# Mutating an antibody Fv against a Lysinibacillus DUF3841 protein

The target was a DUF3841 domain-containing protein from an unclassified Lysinibacillus.

Target sequence: MTLYYSIQPRKIWEKFMKQGYMEGNNEYGLYSEHYQWMMEQMSKRLANYKGEYPVWLWTEIPEFYRFRFSDVARKKFVLLTIELDDKDVLLSDFEAWHVPLNSGSFDNDIILPRVYKYNRNVDMSDWEKIFDFDWLKTNFYENESEELCLQGTTGKISVEKVVAVKYFTSKKLNLRI

Starting Fv: VH: QVQLQQSRAELARPGASVKMSCKASGYNFEFNAIQWVKQRPGQALEWIGYIFPLTGDTKNNQKFKDKATLTADKSSSTAYMQLSSLTSDDSAVYYCARSYFGTWYWGQGTTLTVSS VL: DIVLTQSPAILSVTPGDSVSLSCRASQSVRNGLHWYQQRSHESPRLLITYAGQLQSGIPSRFSGNGSGTDFTLNINSVETEDFGMYFCQQSYSYPLTFGGGTKLEIK

In silico complex, binder last:
Amino acid sequence: MTLYYSIQPRKIWEKFMKQGYMEGNNEYGLYSEHYQWMMEQMSKRLANYKGEYPVWLWTEIPEFYRFRFSDVARKKFVLLTIELDDKDVLLSDFEAWHVPLNSGSFDNDIILPRVYKYNRNVDMSDWEKIFDFDWLKTNFYENESEELCLQGTTGKISVEKVVAVKYFTSKKLNLRI
Amino acid sequence: QVQLQQSRAELARPGASVKMSCKASGYNFEFNAIQWVKQRPGQALEWIGYIFPLTGDTKNNQKFKDKATLTADKSSSTAYMQLSSLTSDDSAVYYCARSYFGTWYWGQGTTLTVSS
Amino acid sequence: DIVLTQSPAILSVTPGDSVSLSCRASQSVRNGLHWYQQRSHESPRLLITYAGQLQSGIPSRFSGNGSGTDFTLNINSVETEDFGMYFCQQSYSYPLTFGGGTKLEIK
């Protein structure tokens, strides 16, 4: 059992409490097929996954979690602490995830940290490197002072798995990618 | 190899309904949307909508909201489109397609003829 | 709805000519623009995704460029197998929409 963290709009958390479980949605727009690829990976890698839309998790409380860019500043949120079995959570590197999300590939130019190659014919098996943390430490990051930033995906989460709730109002921040 | 096999040509009368099928093979059917497209002779393609078979969620072009109903059967790897209240404007070739990262893998099309 | 306007409607050429087909969107679709070839009585065949990404198995004489609202499909040295209809399609915003097409025909 491991602690994970999720930041949710307060109204969404109220909905989850009323229905008894947390769930993801399909509001991915242009990126719908990239998230469908992640769901296929979850189906391959998580024995108990039932094809639900992903709930996204952090393995550590994000730095500056109280700040939001643009039009989501001054909105009511919750920081949820959730206790889950590790076998039910698919971990990936947050920065590396942006390569699949942008239809990129990991190639020789990507050995340099945070350099992405977009708009190529892609080999989808190449994208599975987001789950290969030893490879990422050696080939995606410079491996000096950089560390993986782990995110998780899972299916439905019973609200009884939530062990702490911290209410906050977001503050404005200037930059977002 | 990805293949989408569509049902045979349909002849229908105005006011009837028709349900056409799109059977998929060569990939994991559940994890990719099936798109539906209309093409009348000499006219541009029109997007009808999609279904995501894993969840059953659909998105329809507003123009076809009351015309087309999209469903899928995961156990048979088959998507369906039902067209209701048929008129002569519904006479067209209808395609299904698997969408996969900018690539659409098209079925062969089903021709619908609506005549009195 | 995003309207895609293709020009010219008909393009008559001799094999060996190089041609450019235009697709203009009524508002920005960023790079979410795709090109299809459709021969008579056939399903559309994908040529280019995301404005410029050439599909596997498509000859290198095909290329695409553009972003935002103005997009071009280029065919360097047209071959006899290239005659037919060409459509653009946007995947940026629902509803998904197609251009009216350009017919590439032999002069």

All structures and outcomes described here were computational predictions, and none was measured.

## Heavy CDR-H1 and CDR-H2

The first trial combined heavy T55I with light L54K (numbering is sequential along each chain). Heavy T55 lay against target Y53 and hydrogen-bonded to it, while light L54 had no consistent partner. After these mutations, the predicted affinity was far lower than for the parent, here the starting design. The variant could not be placed reliably on the target. Isoleucine lacks threonine's hydroxyl, so a lost hydrogen bond was a plausible cost, although the lysine may have contributed.

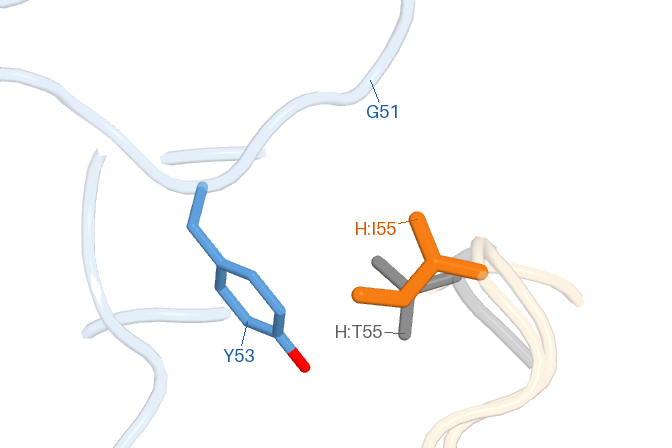
Heavy T55I beside target G51 and Y53, with the old side chain in gray, the new one in orange and target residues in blue. Throughout, dashed lines are the polar contacts of just the one model drawn; the text counts only contacts that most of the models share.

Next came heavy F31M and L54F. Heavy F31 rested on the helical target residues M39, E40 and S43, and heavy L54 on target G51 in a loop. With this pair, modelled binding came out far weaker than for the parent, and no dependable pose emerged. Methionine may have covered the helix less well than a flat ring, or phenylalanine may have crowded the loop.

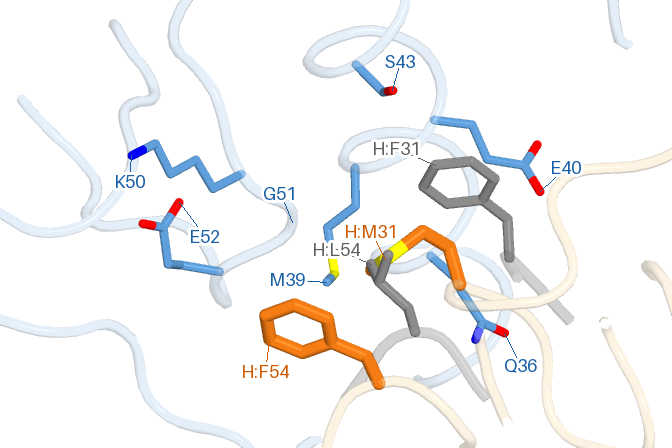
Heavy F31M and L54F with target M39, E40, S43, G51 and their neighbours.

## CDR-H3 and the light-chain loops

Heavy Y100E was tried with light Y92N. Heavy Y100 touched target M124 and hydrogen-bonded through its backbone to target E33, while light Y92 leaned on target L30. This variant was expected to bind less avidly than the parent. Its placement was uncertain, but both mutations took a ring away from a hydrophobic partner, and the glutamate may also have been repelled by target E33.

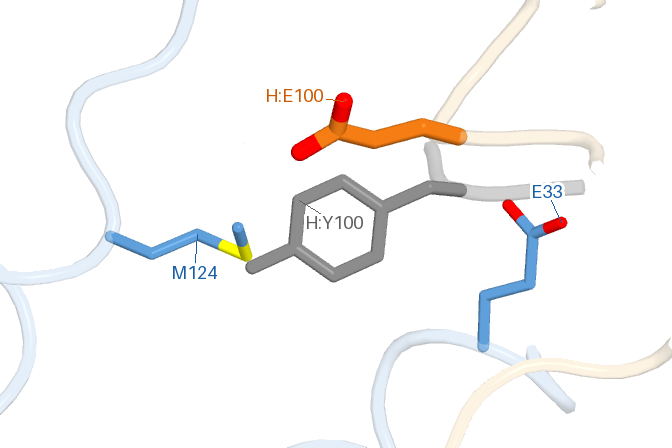
Heavy Y100E with target E33 and M124.

The next trial paired light Q53N with light Y92F. Light Q53 contacted target N119 and hydrogen-bonded to the backbone of target R120, and light Y92 lay on target L30. The variant was predicted to bind more favorably than the parent, and both mutations were carried forward. The shorter light N53 bonded to the backbone of target Y118 instead, while light F92 stayed on target L30. That nonpolar contact apparently did not need a hydroxyl, though the gain could have come from either mutation.

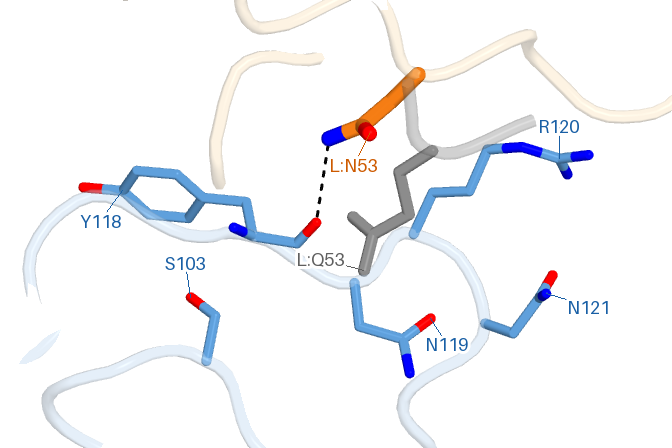
Light Q53N with target S103 and the stretch from Y118 to N121.

## The heavy chain along the target helices

Heavy F31N and F101N changed two phenylalanines. Heavy F31 covered target M39, E40 and S43. Heavy F101 sat among target E33, H34, M124 and W127, with its backbone hydrogen-bonded to that glutamate. For the binder carrying both asparagines, predicted association was strongly disfavored relative to the parent. There was no trustworthy pose to inspect, but small polar amides probably could not replace rings that had covered methionine and aromatic surfaces.

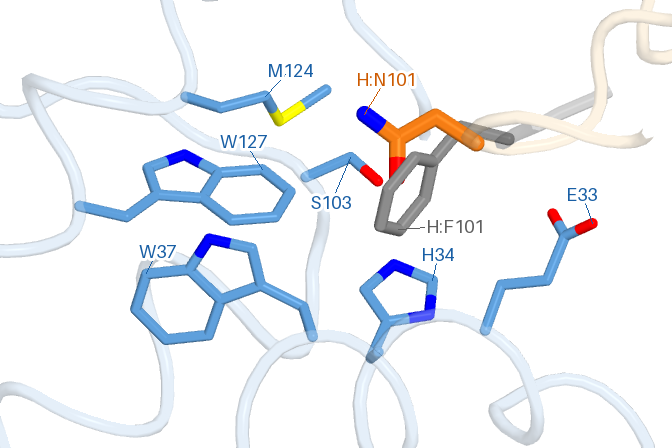
Heavy F101N laid onto the parent's pose, with target E33, H34, W37, M124 and W127.

Heavy F31L was then combined with heavy F52M. These phenylalanines shared target M39, with heavy F31 also reaching target E40 and S43, and heavy F52 reaching target Q36 and Y53. After the two mutations, computed affinity was far below the parent's, and the binding geometry was unresolved. Both replacements were hydrophobic, which suggested that ring size or shape mattered at one or both positions.

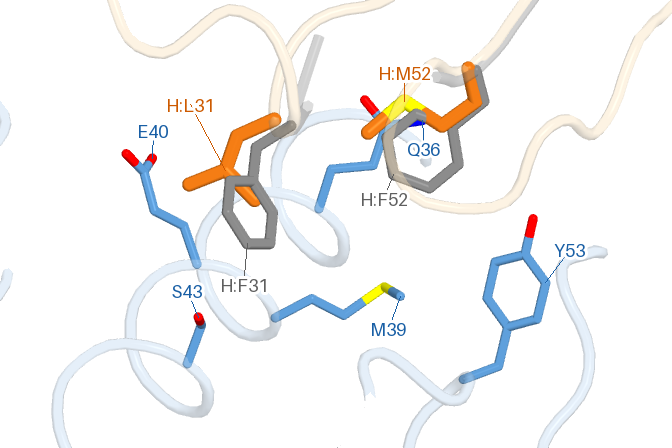
Heavy F31L and F52M laid onto the parent's pose, with target Q36, M39, E40, S43 and Y53.

## Heavy position 33, CDR-L1 and CDR-L2

The following trial made heavy A33N and light N31D. Heavy A33 only grazed target Q36, and light N31 had no persistent contact. With these mutations, predicted binding came out far stronger than for the parent, and the variant became the new parent. Heavy N33 now hydrogen-bonded to target Q36, as an amide can and a methyl group cannot. Light D31 still had no regular partner in this model. The new bond was thus the most visible explanation, although the added negative charge could also have helped.

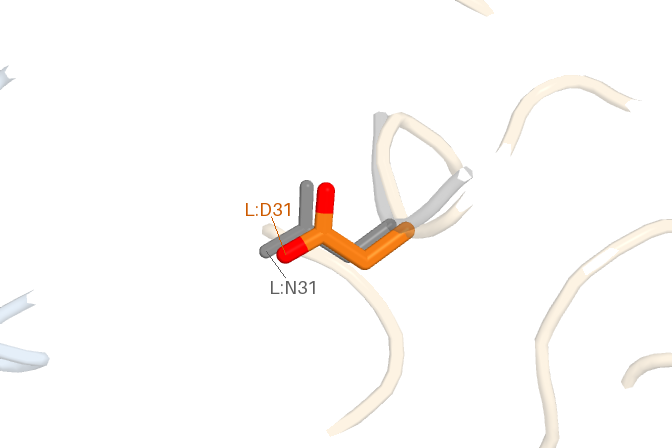
Light N31D, with the previous binder laid onto the new pose and no target residue near enough to draw.

Heavy N33Y was paired with light L54M. Heavy N33 held the hydrogen bond to target Q36, whereas light L54 did not engage the target. The variant was expected to bind far less avidly than the parent and yielded no convincing pose. Tyrosine may have been too large for a site that had accommodated alanine and asparagine.

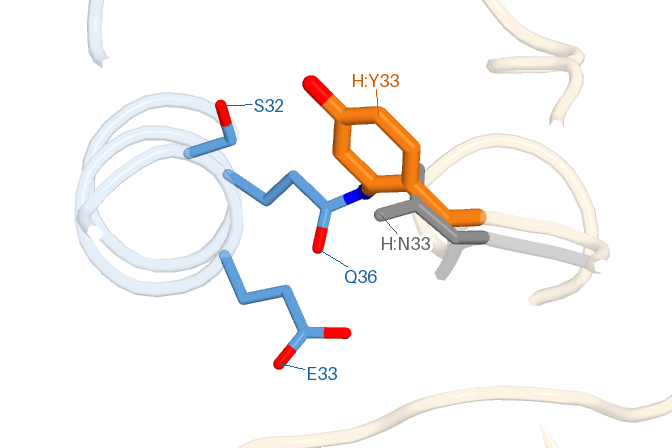
Heavy N33Y with target S32, E33 and Q36.

Heavy N33H came with light G52R, again replacing the partner of target Q36 alongside a residue with no stable contact. In simulations of the complex, this variant was predicted to bind far less favorably than the parent, and its orientation remained uncertain. Histidine can form hydrogen bonds, so polarity alone seemed insufficient. As with tyrosine, the ring may have fitted poorly, though an effect of the arginine could not be excluded.

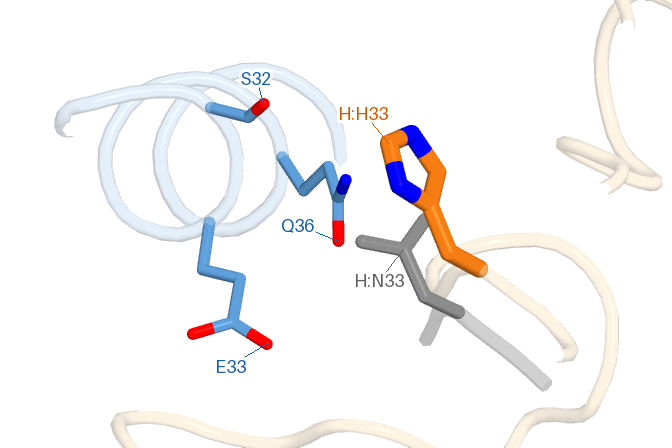
Heavy N33H with target S32, E33 and Q36.

Light G52E and L54V altered CDR-L2 residues that made no lasting contact with the target. For this binder, modelled association was on par with the parent, which was retained. Neither new side chain found a steady partner, consistent with these positions lying outside the working interface.

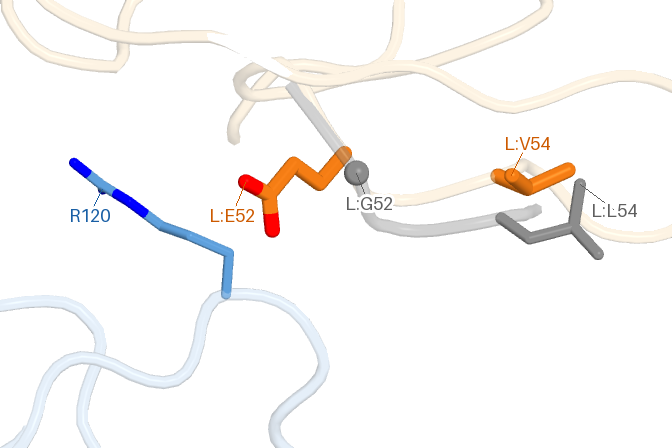
Light G52E and L54V with target R120.

## Across the heavy-chain loops

Heavy F31W was tried with heavy F101N. In the parent, heavy F31 lay on target M39, E40 and S43, and heavy F101 on target E33, H34, M124 and W127. After these mutations, predicted affinity was far lower. Heavy W31 kept the same partners. Heavy N101 preserved the backbone bond to target E33 and the contact with M124, and added a hydrogen bond to target S103, but lost the packing against target E33, H34 and W127. Light Y94 also picked up target G29. The new contacts probably did not make up for the missing ring, although the tryptophan may have carried its own cost.

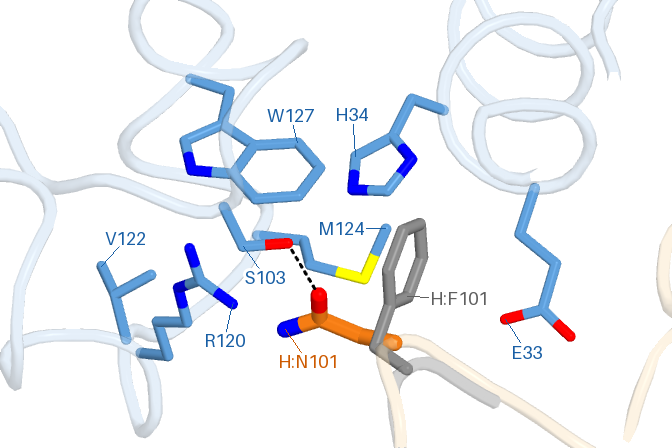
Heavy F101N with target E33, H34, S103, M124 and W127.

Heavy L54V and T55Q changed neighbours in CDR-H2. Heavy L54 touched target G51, and heavy T55 both contacted and hydrogen-bonded to target Y53. With this pair, computed binding came out far stronger than for the parent, and both mutations were carried forward. Heavy V54 remained on target G51, while heavy Q55 bonded to that glycine's backbone and still lay against target Y53. Heavy F31 also gained target G51, and heavy Y50 settled against target L30 and bonded to its backbone. Hydrogen bonds from heavy N28 to target E40 and from heavy D57 to target N26 disappeared. A smaller hydrophobic residue beside a longer polar one may have let the heavy chain seat better against the target loops.

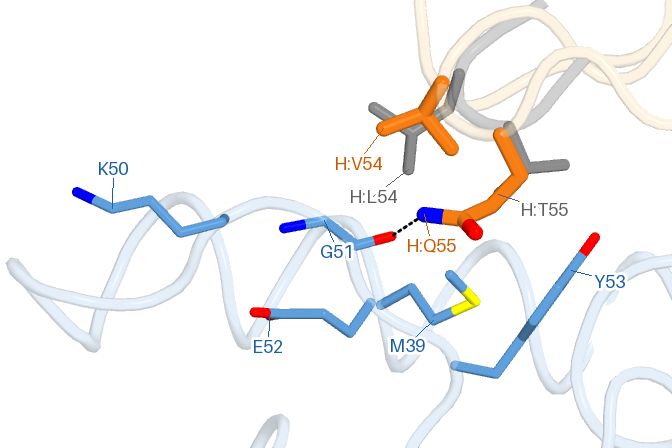
Heavy L54V and T55Q with target M39 and the stretch from K50 to Y53.

Heavy Y100T was combined with light G32Y. Heavy Y100 rested on target M124, and light G32 had no regular contact. The variant was expected to bind less avidly than the parent. Heavy T100 merely brushed target E33 and M124, and light Y32 scarcely reached target R120. Heavy F52 lost target L30, while heavy N28 gained target E40. As with the earlier glutamate at heavy 100, poorer coverage of the methionine was a plausible cause.

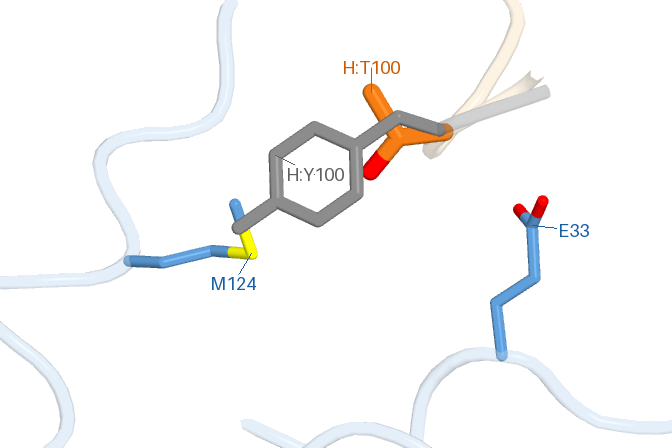
Heavy Y100T with target E33 and M124.

Heavy Y50S and F52I followed. Heavy Y50 lay against target L30 and bonded to its backbone, and heavy F52 spanned target G29, L30, Q36, M39 and Y53. In simulations, the variant was predicted to bind far less favorably than the parent. Heavy S50 made no sustained contact, and heavy I52 kept only target Q36. Heavy F31, D57 and K59 also lost their packing against target G51, L30 and Y31, respectively, although heavy N28 regained its bond to target E40. Removing both rings seemed to loosen this whole side of the interface.

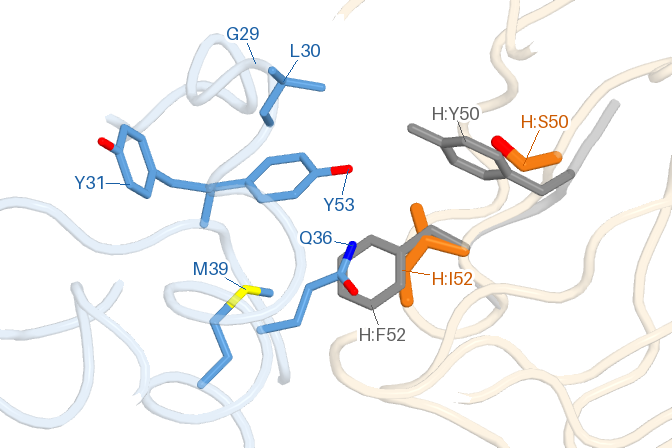
Heavy Y50S and F52I with target G29, L30, Y31, Q36, M39 and Y53.

Heavy F31I was paired with heavy F52Y. By then heavy F31 touched target M39, E40, S43, Y49 and G51, while heavy F52 lay among target G29, L30, Q36, M39 and Y53. For this binder, predicted association was strongly disfavored relative to the parent, and no reliable pose was available to show why. Branched isoleucine may have matched the helix poorly, or the added hydroxyl may have found no room.

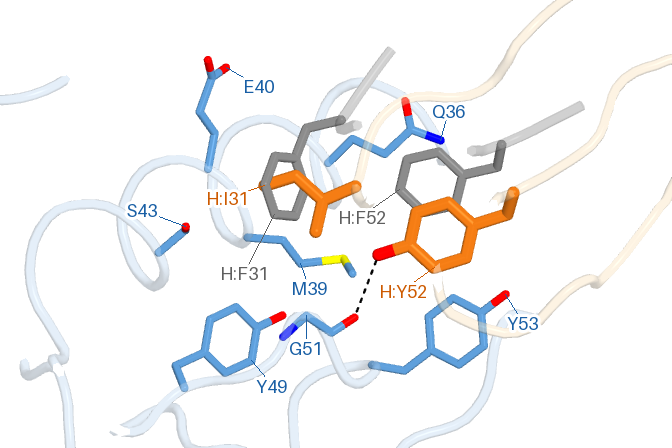
Heavy F31I and F52Y with target Q36, M39, E40, S43, Y49, G51 and Y53.

Heavy Y100K and F101Y changed adjacent rings in CDR-H3. Both touched target M124, and heavy F101 also met target E33, H34 and W127. After these mutations, computed affinity was far lower than the parent's. Yet both new residues kept their predecessors' contacts, including the backbone bond to target E33, and heavy N28 gained target E40, so the contacts did not explain the loss. One possibility was the cost of stripping water from a charge or hydroxyl near a largely nonpolar patch.

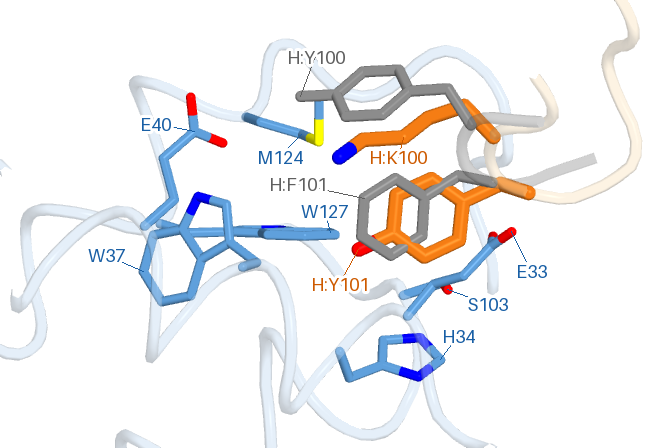
Heavy Y100K and F101Y with target E33, H34, W37, M124 and W127.

## The whole interface

The best design was the parent established by heavy L54V and T55Q, which also carried heavy A33N and light N31D, Q53N and Y92F. It was predicted to bind far better than the start, with a confidently modelled interface. In this model light D31 formed a salt bridge with target R120, and light Y50 and N53 lay against the same arginine.

Final Fv: VH: QVQLQQSRAELARPGASVKMSCKASGYNFEFNNIQWVKQRPGQALEWIGYIFPVQGDTKNNQKFKDKATLTADKSSSTAYMQLSSLTSDDSAVYYCARSYFGTWYWGQGTTLTVSS VL: DIVLTQSPAILSVTPGDSVSLSCRASQSVRDGLHWYQQRSHESPRLLITYAGNLQSGIPSRFSGNGSGTDFTLNINSVETEDFGMYFCQQSFSYPLTFGGGTKLEIK

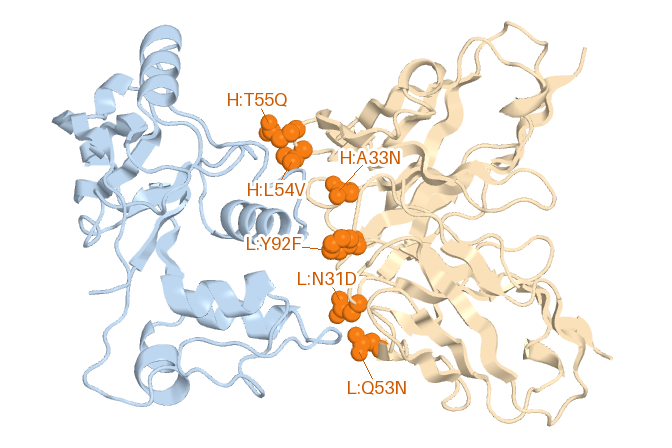
The final complex, with the target in pale blue, the binder in pale orange and side chains that differ from the start as orange spheres.

The predictions favored an interface carried by heavy-chain aromatics: F31 on target M39, E40 and S43, F52 between that helix and target L30 and Y53, Y50 on target L30, Y100 on target M124, and F101 against target H34, M124 and W127. Around these rings they favored amides of suitable reach, heavy N33 for target Q36 and heavy Q55 for the backbone of target G51, with a compact hydrophobic residue at heavy 54. On the light chain, the favored design offered an acid at 31 and a short amide at 53 near target R120, and kept a ring at 92.

Because mutations came in pairs, each single-position preference remained an inference. With that caution, the predictions argued against replacing the heavy-chain rings with aliphatic, small polar or charged side chains, against putting a ring at heavy 33, and against assuming that tyrosine could stand in for phenylalanine at heavy 52 or 101.